# Substitutions in a nanobody designed against a RelE family toxin

The target was a RelE family toxin component of a toxin-antitoxin system from Bacteroidales.

Target sequence: MPTLQLTILEEARNFLESLPGQARKKMLHNIWRVTEGEKNSELFKKLEGSEIWEFRAMSGGMAYRLLSFWDKEERSLVVATHGFTKKAQKTPKKEIVRAEAIMRWYYEQKSKNQ

Starting nanobody, numbered sequentially along the chain: QVQLQESGGGLVQAGGSLRLSCAASGRPSSVTIMGWFRQAPGKEREFVAAISLIEGTTKYVDSVKGRFTISRDNSKNTVYLEMNSLKPEDTAVYYCGANTNIGPLDKFEGRVNYWGQGTQVTVSS

Computed backbone of the complex, before any changes:
Amino acid sequence: MPTLQLTILEEARNFLESLPGQARKKMLHNIWRVTEGEKNSELFKKLEGSEIWEFRAMSGGMAYRLLSFWDKEERSLVVATHGFTKKAQKTPKKEIVRAEAIMRWYYEQKSKNQ
Amino acid sequence: QVQLQESGGGLVQAGGSLRLSCAASGRPSSVTIMGWFRQAPGKEREFVAAISLIEGTTKYVDSVKGRFTISRDNSKNTVYLEMNSLKPEDTAVYYCGANTNIGPLDKFEGRVNYWGQGTQVTVSS
């Protein structure tokens, strides 16, 4: 039984579908390990100064990230917002801001679908 | 929240073919795996086939391998079950199932989040 659930939003799904095949398999496997309860900051970690968390994968010398947040209204639900290929040591602020904007949009849609 | 709508069921002679469809709506982009299950009267629901909507990989129960084909059209948020060489023992209500969580395809059977209403397939001898 998974210890958390993941919902992927459209941008996050498009990112996953766009990955090279080996990178996609690695990212999906790492996400699955986290959903089964593995606690490993190399796989899933909170970004400093924000509510945003990132799933992490390495493949073919490239670092991939899928940004997410915990749904504050549902137990053990993580929502993936979008992904990117990491080119710098730290996750760029613009990606965090983008994830926060998607998070706000998510809650707006949720309230409309009461 | 995801809604699933099956179609394509009906009555067919043994040896015949049918194509089932399942369209996802609501939040279809969140669906990662879709598949088919079936339930004959007085029996438990059994897994038939599944497909990853992200990777395109497939899994089948042994009794339908070589006869049934699951496929997807992501642009329509729809999966299909093409059923060939039908036998009377394939008679059942066929249900579409969907999972919105990431996981391996062989674990799909125990992780269905959303179910369709079912469509009847009857194979006459």

All structures and all statements about binding came from computed predictions of the interface, and none from measurement.

## T32W

Thr32, in the nanobody's CDR1, only grazed target Ile8. With T32W, predicted binding was essentially unchanged, and the starting design remained the parent sequence. Trp32 lay against target Leu6, Ile8, Leu16 and Leu28 and hydrogen-bonded to the Leu6 backbone. However, binder Val31 and Asn101 lost their hydrogen bonds to target Arg13 and Leu6, respectively, so gains and losses may have cancelled.

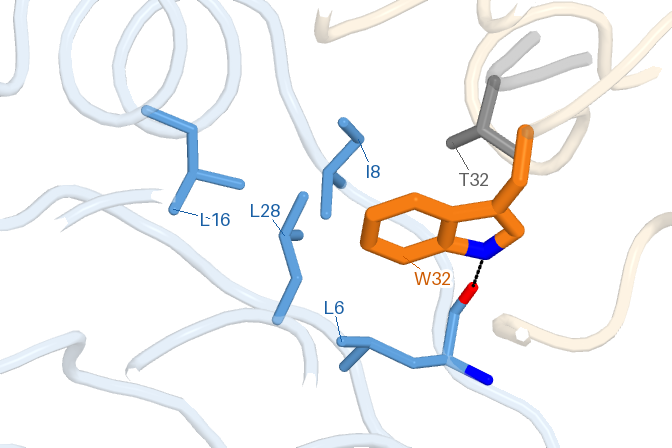
T32W beside target Leu6, Ile8, Leu16 and Leu28, with the old side chain in gray, the new one in orange and target residues in blue. Each close-up shows one of several predicted models, with close polar atoms joined by dashes; only those that persist from model to model count as bonds in the text.

## S29F+E55Y

Ser29 in CDR1 made a backbone hydrogen bond to target Arg13, while Glu55 in CDR2 rested against target Arg24 and Leu28. The double mutant was far less likely to bind, by the model, and was dropped. It could not be placed reliably on the target, and the effects of the two aromatic substitutions could not be separated.

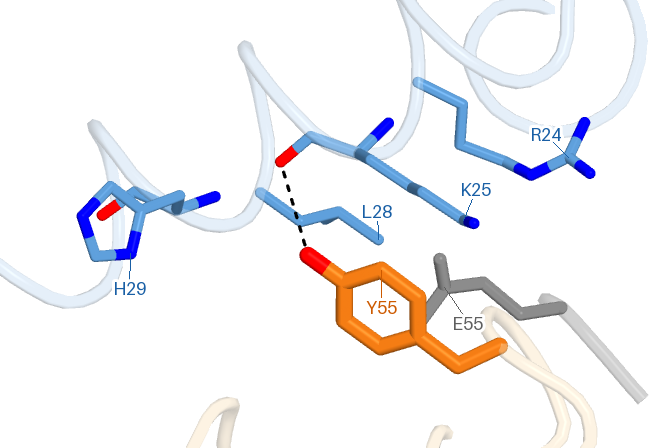
E55Y with target Arg24, Lys25, Leu28 and His29.

## N113Q

Asn113 in CDR3 had no consistent contact with the target. N113Q ranked better and became the parent sequence. Glutamine keeps the amide but reaches one methylene further, and it just brushed target Gln5. So slight a contact did not fully explain the gain.

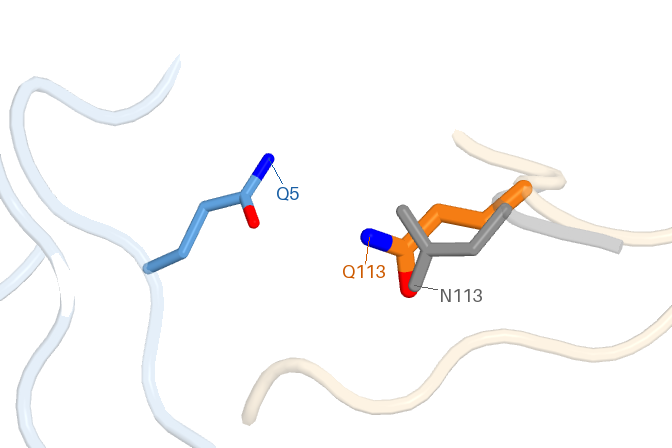
N113Q near target Gln5.

## E55Y

Binder Glu55, which lay against the helical target residues Arg24 and Leu28, was next replaced on its own. Predicted binding was weaker, so glutamate stayed. The nanobody adopted a different pose, with Tyr55 touching target Leu28 and Trp32 and hydrogen-bonding to the Leu28 backbone. An acidic side chain probably suited the neighbourhood of target Arg24 and Lys25 better than a neutral ring did.

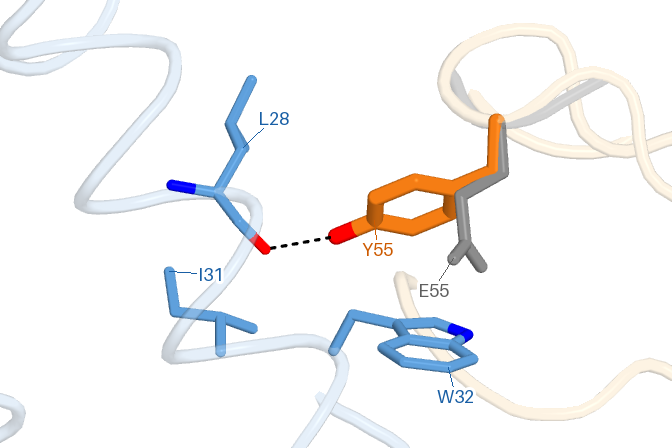
E55Y with target Leu28, Ile31 and Trp32, the old binder superimposed on the new pose.

## P28R+E55A

Pro28 in CDR1 made marginal contact with target Arg13, and Glu55 still lay against target Arg24 and Leu28. This mutant ranked far worse and was discarded. No reliable binding geometry emerged. Adding a positive charge near Arg13 and removing a negative one near Arg24 could both have been unfavourable, though neither substitution was isolated.

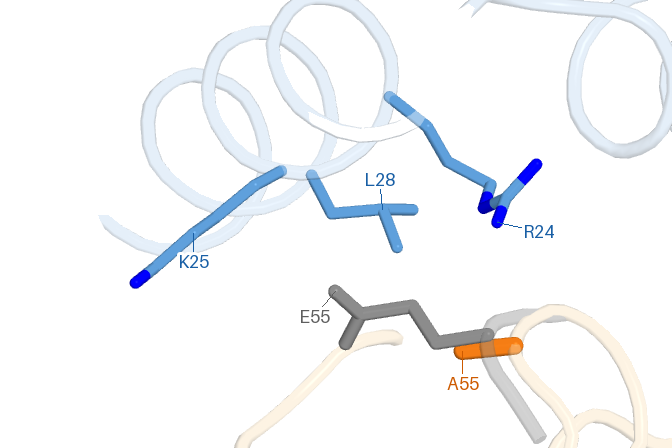
E55A with target Arg24, Lys25 and Leu28.

## P104W

Pro104 in CDR3 sat against Trp32 in a target helix. P104W left predicted binding much weaker, and the parent sequence was kept. The model found no dependable pose. Proline both restrains a loop and offers a compact surface to an aromatic ring, and the bulky tryptophan may have given up both advantages.

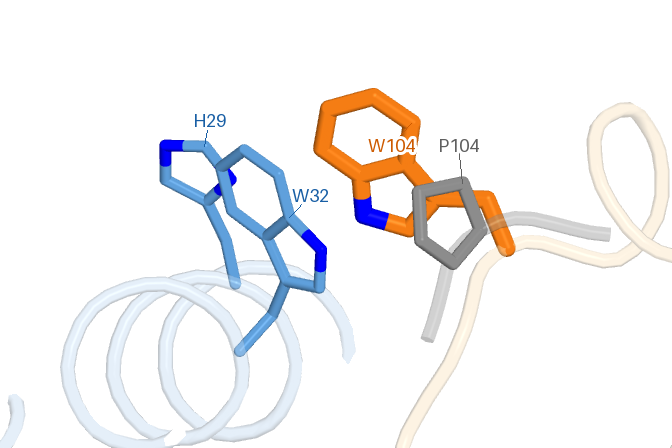
P104W with target His29 and Trp32.

## T100Y+P104Y+R111Y

Three CDR3 residues became tyrosine: Thr100, which lightly touched target Leu6; Pro104, which lay against target Trp32; and Arg111, which formed a salt bridge with target Glu36. By the model, the mutant was much less likely to bind, and it was not carried forward. Its position on the target was uncertain. Crowding, loss of the proline and loss of the charge pair were all plausible causes.

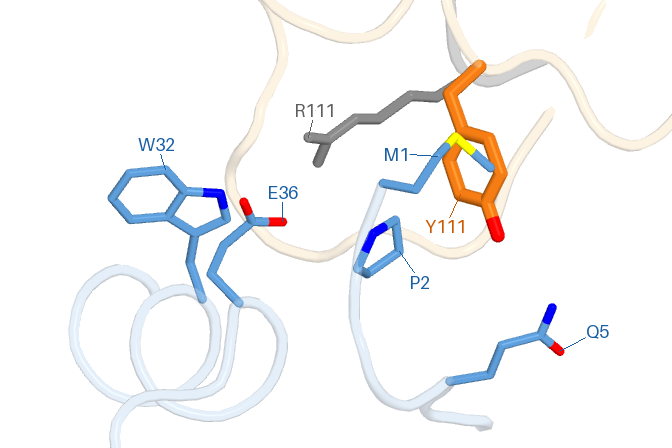
R111Y with target Pro2, Gln5, Trp32 and Glu36, the mutant superimposed on the earlier design's pose.

## S30F

Ser30 in CDR1 sat at the edge of contact with target Thr7, Ile8 and Arg13. S30F ranked worse, leaving the parent sequence in place. Despite its size, Phe30 only skimmed Thr7 and Ile8. The ring apparently found no pocket along this target strand to make up for the loss of a small, polar side chain.

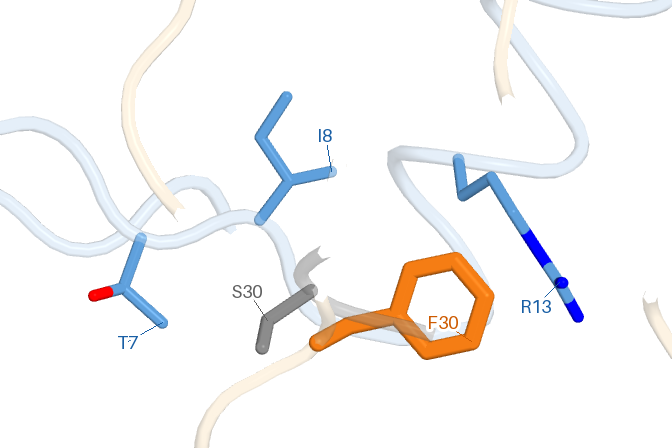
S30F with target Thr7, Ile8 and Arg13.

## S30H

The same Ser30, loosely touching target Thr7, Ile8 and Arg13, was changed to histidine. Predicted binding became far weaker, and serine was retained. The mutant had no trustworthy pose. Since a polar ring also fared poorly, size or shape seemed a likelier obstacle than hydrophobicity.

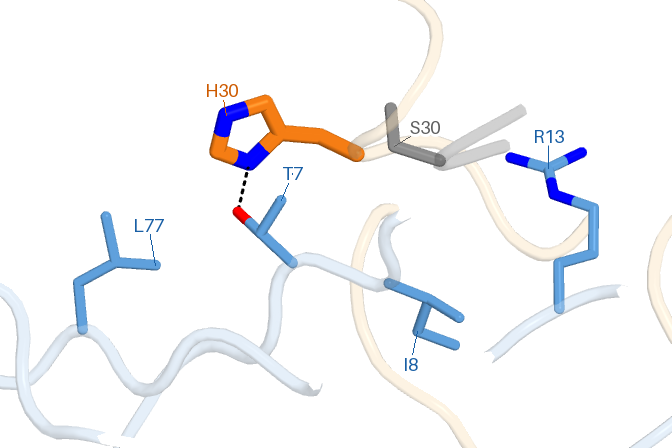
S30H with target Thr7, Ile8, Arg13 and Leu77.

## S52D

Ser52 in CDR2 did not engage the target consistently. S52D gave stronger predicted binding and was adopted into the parent sequence. Asp52 made no lasting contact either, but nearby binder Glu55 gained a salt bridge with target Arg24. The benefit was probably indirect, through a small adjustment of the loop or added negative charge facing a basic part of the target.

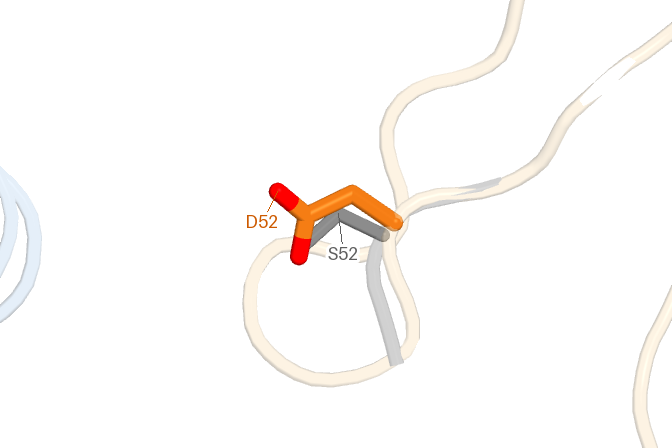
S52D, with no target residue close enough to be drawn.

## S30L+P104I

Binder Ser30 grazed target Thr7, Ile8 and Arg13, and Pro104 rested against target Trp32. The mutant carrying both aliphatic substitutions ranked far worse and was set aside. The pose changed, leaving Leu30 against target Arg13 and Ile104 against target Gln5 instead of Trp32. Either substitution could have displaced the nanobody, as both positions had already responded poorly to larger residues.

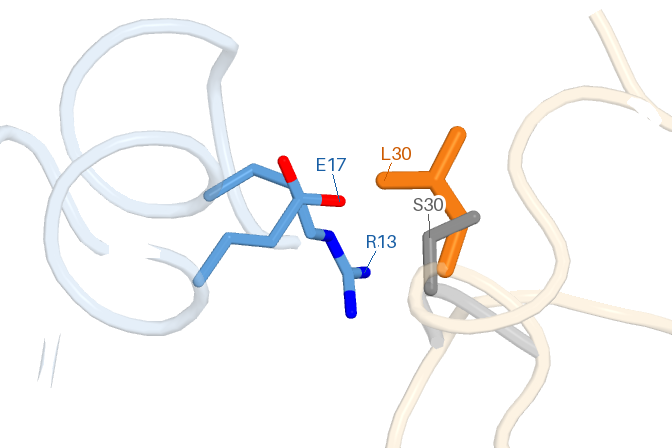
S30L with target Arg13 and Glu17, the old binder superimposed on the new pose.

## G103M+K107R

In CDR3, Gly103 was only just in contact with target Trp32, and Lys107 had no persistent partner on the target. The model rated the double mutant more likely to bind, and it became the parent sequence. Met103 and Arg107 each lightly touched Trp32, while binder Ile102 lost its contact with target Ile8. Methionine and arginine can both lie favourably against an indole ring, which may have helped, but the contacts were faint and neither substitution was tested alone.

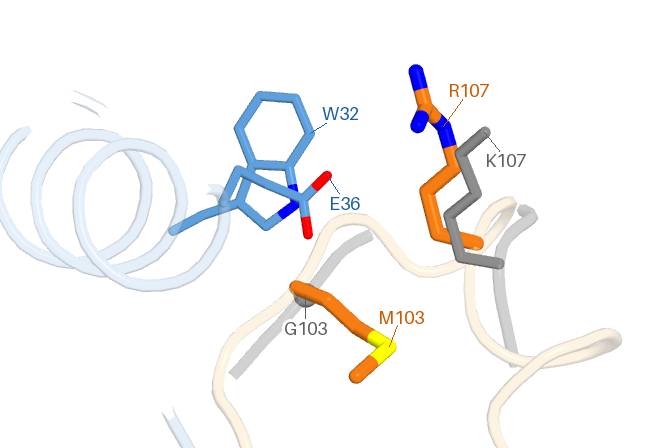
G103M+K107R with target Trp32 and Glu36.

## T32V+M103L

Binder Thr32 brushed target Ile8, and the newly introduced Met103 brushed target Trp32. T32V+M103L ranked about level with the parent sequence, which was kept. Val32 made fuller contact with Ile8, while Leu103 remained at the fringe of Trp32. Either both conservative substitutions mattered little or their effects offset each other.

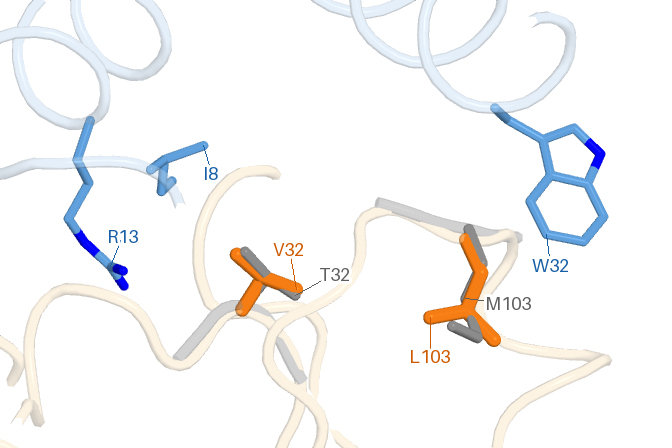
T32V+M103L with target Ile8, Arg13 and Trp32.

## I102E

Ile102 in CDR3 nestled against target Leu6, Leu28 and Ile31, a hydrophobic patch spanning a strand and a helix. With I102E, predicted binding was far weaker, and the substitution was rejected. Glu102 kept only the Leu28 contact. Placing a carboxylate among nonpolar side chains was probably costly, and new contacts elsewhere, including a hydrogen bond from binder Asn101 to the target Leu4 backbone, did not compensate.

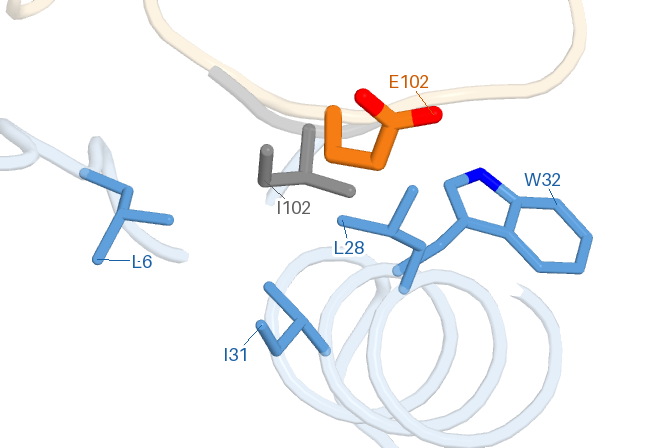
I102E with target Leu6, Leu28, Ile31 and Trp32.

## E109R

Glu109 in CDR3 made no regular contact with the target. Reversing its charge with E109R made no appreciable difference to the ranking, and the parent sequence stood. Arg109 also stayed clear of the target, consistent with a tolerant position outside the interface.

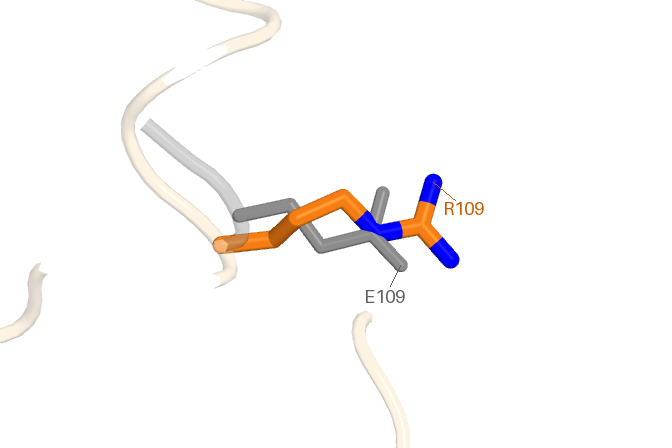
E109R, with no target residue within drawing distance.

## T32I+N99T+E109R

Binder Thr32 made glancing contact with target Ile8, whereas Asn99 and Glu109 in CDR3 had no stable contacts. Predicted binding was stronger for the triple mutant, and all three substitutions entered the parent sequence. Ile32 settled against target Ile8, and binder Ser30 gained a hydrogen bond to the Ile8 backbone. Binder Ile54 gained contact with target Arg13 and lost it with Leu16, while Thr99 and Arg109 remained away from the target.

A closer fit of CDR1 along the strand was a plausible explanation, but T32I could not be given the credit. Valine and tryptophan had also reached Ile8 without a net gain, N99T was never isolated, and E109R had been neutral alone.

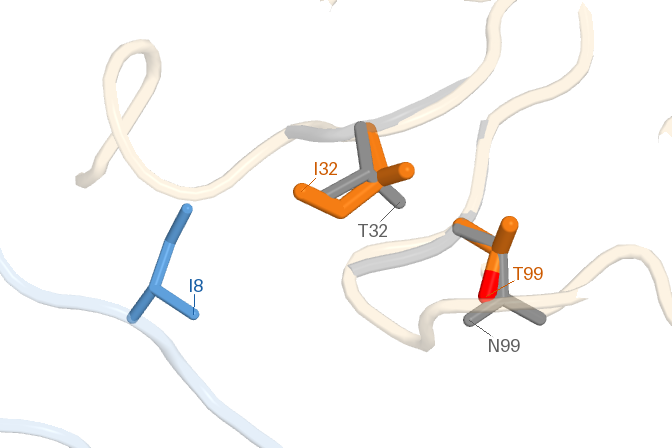
T32I+N99T with target Ile8.

## P104V

Binder Pro104, still against target Trp32, was replaced by the similarly sized valine. The mutant was far less likely to bind, according to the model, and proline was kept. Val104 preserved the Trp32 contact, but binder Thr100 and Asn101 lost their hydrogen bonds to the target Leu6 backbone. A new backbone hydrogen bond between binder Ile102 and Leu6 did not make up for this. The result suggested that proline helped to shape CDR3 in addition to covering Trp32.

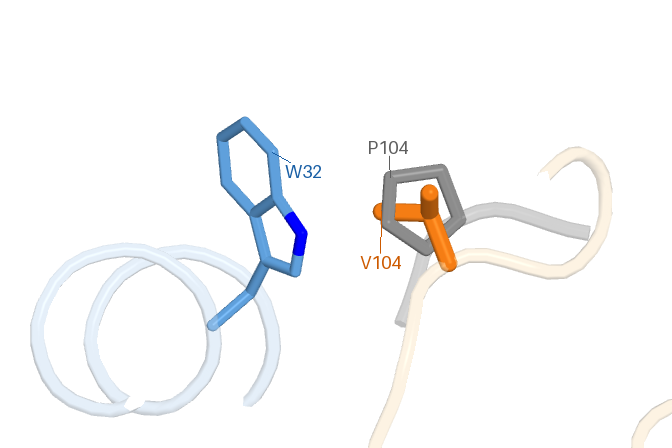
P104V with target Trp32.

## I102L+P104L+R111K

Binder Ile102 touched target Leu6, Leu28 and Ile31, Pro104 touched Trp32, and Arg111 was paired with Glu36. The mutant ranked far below the parent sequence and was not retained. Both leucines kept the hydrophobic contacts, and Leu102 added a backbone hydrogen bond with Leu6. Lys111 did not engage the target, although binder Arg107 took over the Glu36 salt bridge. Binder Ser30 and Thr100 lost their hydrogen bonds to the target strand. Loss of the proline was a likely contributor, given P104V, but the other substitutions could not be cleared.

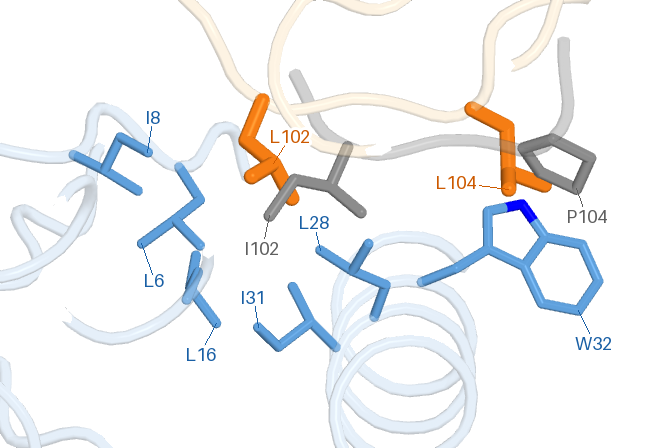
I102L+P104L with target Leu6, Ile8, Leu16, Leu28, Ile31 and Trp32.

## S30Y+R111V

Binder Ser30 was hydrogen-bonded to the target Ile8 backbone, and Arg111 formed the salt bridge with target Glu36. Much weaker binding was predicted for S30Y+R111V, so the parent sequence was unchanged. Tyr30 lay against target Thr7 and Leu9 without serine's hydrogen bond, Val111 did not reach the target, and binder Thr100 and Asn101 lost their bonds to the Leu6 backbone. Added bulk at the strand and loss of the charge pair may both have contributed.

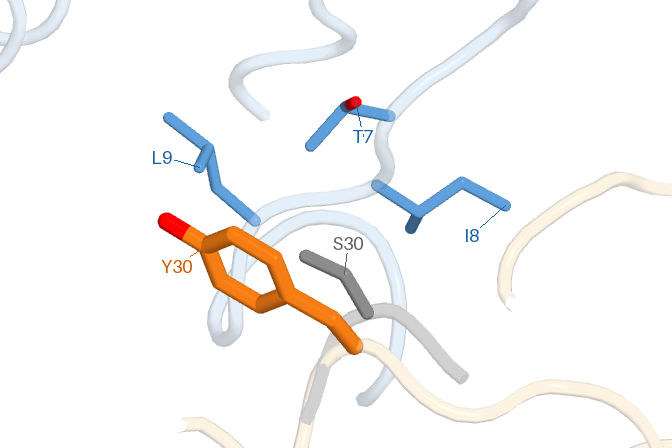
S30Y with target Thr7, Ile8 and Leu9.

## The best design

The best design carried T32I+S52D+N99T+G103M+K107R+E109R+N113Q. It ranked far better than the starting nanobody, and its interface was predicted with confidence.

Final sequence: QVQLQESGGGLVQAGGSLRLSCAASGRPSSVIIMGWFRQAPGKEREFVAAIDLIEGTTKYVDSVKGRFTISRDNSKNTVYLEMNSLKPEDTAVYYCGATTNIMPLDRFRGRVQYWGQGTQVTVSS

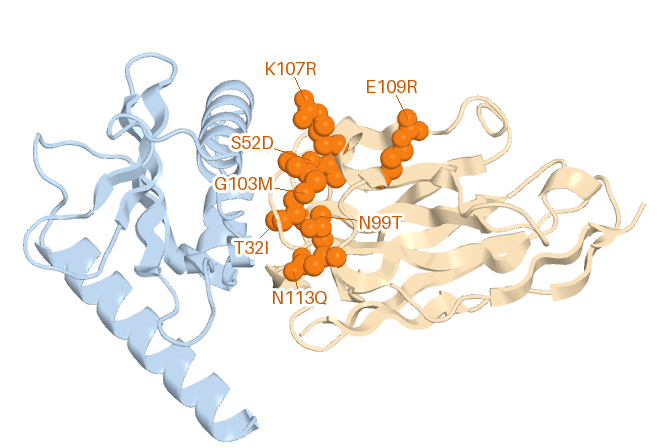
The whole final complex, with the target in pale blue, the binder in pale orange and side chains that differ from the start as orange spheres.

## What the predictions favoured

Along the target strand, the predictions favoured small polar side chains able to reach the backbone. Binder Ser30 hydrogen-bonded to target Ile8, and Thr100 and Asn101 to Leu6, with Asn101 also bonding to Gln5. Binder Ser29 and Val31 added backbone hydrogen bonds to target Arg13.

The target's nonpolar surface was best matched by hydrophobic residues. Binder Ile102 covered Leu6, Leu28 and Ile31, and Ile32 met Ile8, although position 32 tolerated several side chains. In the final model, binder Met103, Pro104 and Arg107 all lay against target Trp32. Proline appeared particularly important, as every mutant lacking it ranked far worse.

Charged target residues were met by opposite charges. Binder Glu55 formed salt bridges with Arg24 and Lys25, with Ile54 resting against Arg13 and Arg24 and Asp52 probably helping indirectly. Binder Arg111 paired with target Glu36, though it was only ever replaced alongside other residues.

The predictions argued against larger residues at binder position 30, an acidic residue at 102, any of the tested replacements for Pro104, and giving up the charge at 55 or, less certainly, at 111. The gains came from positions that had made little or no contact, while the established contacts were best left in place.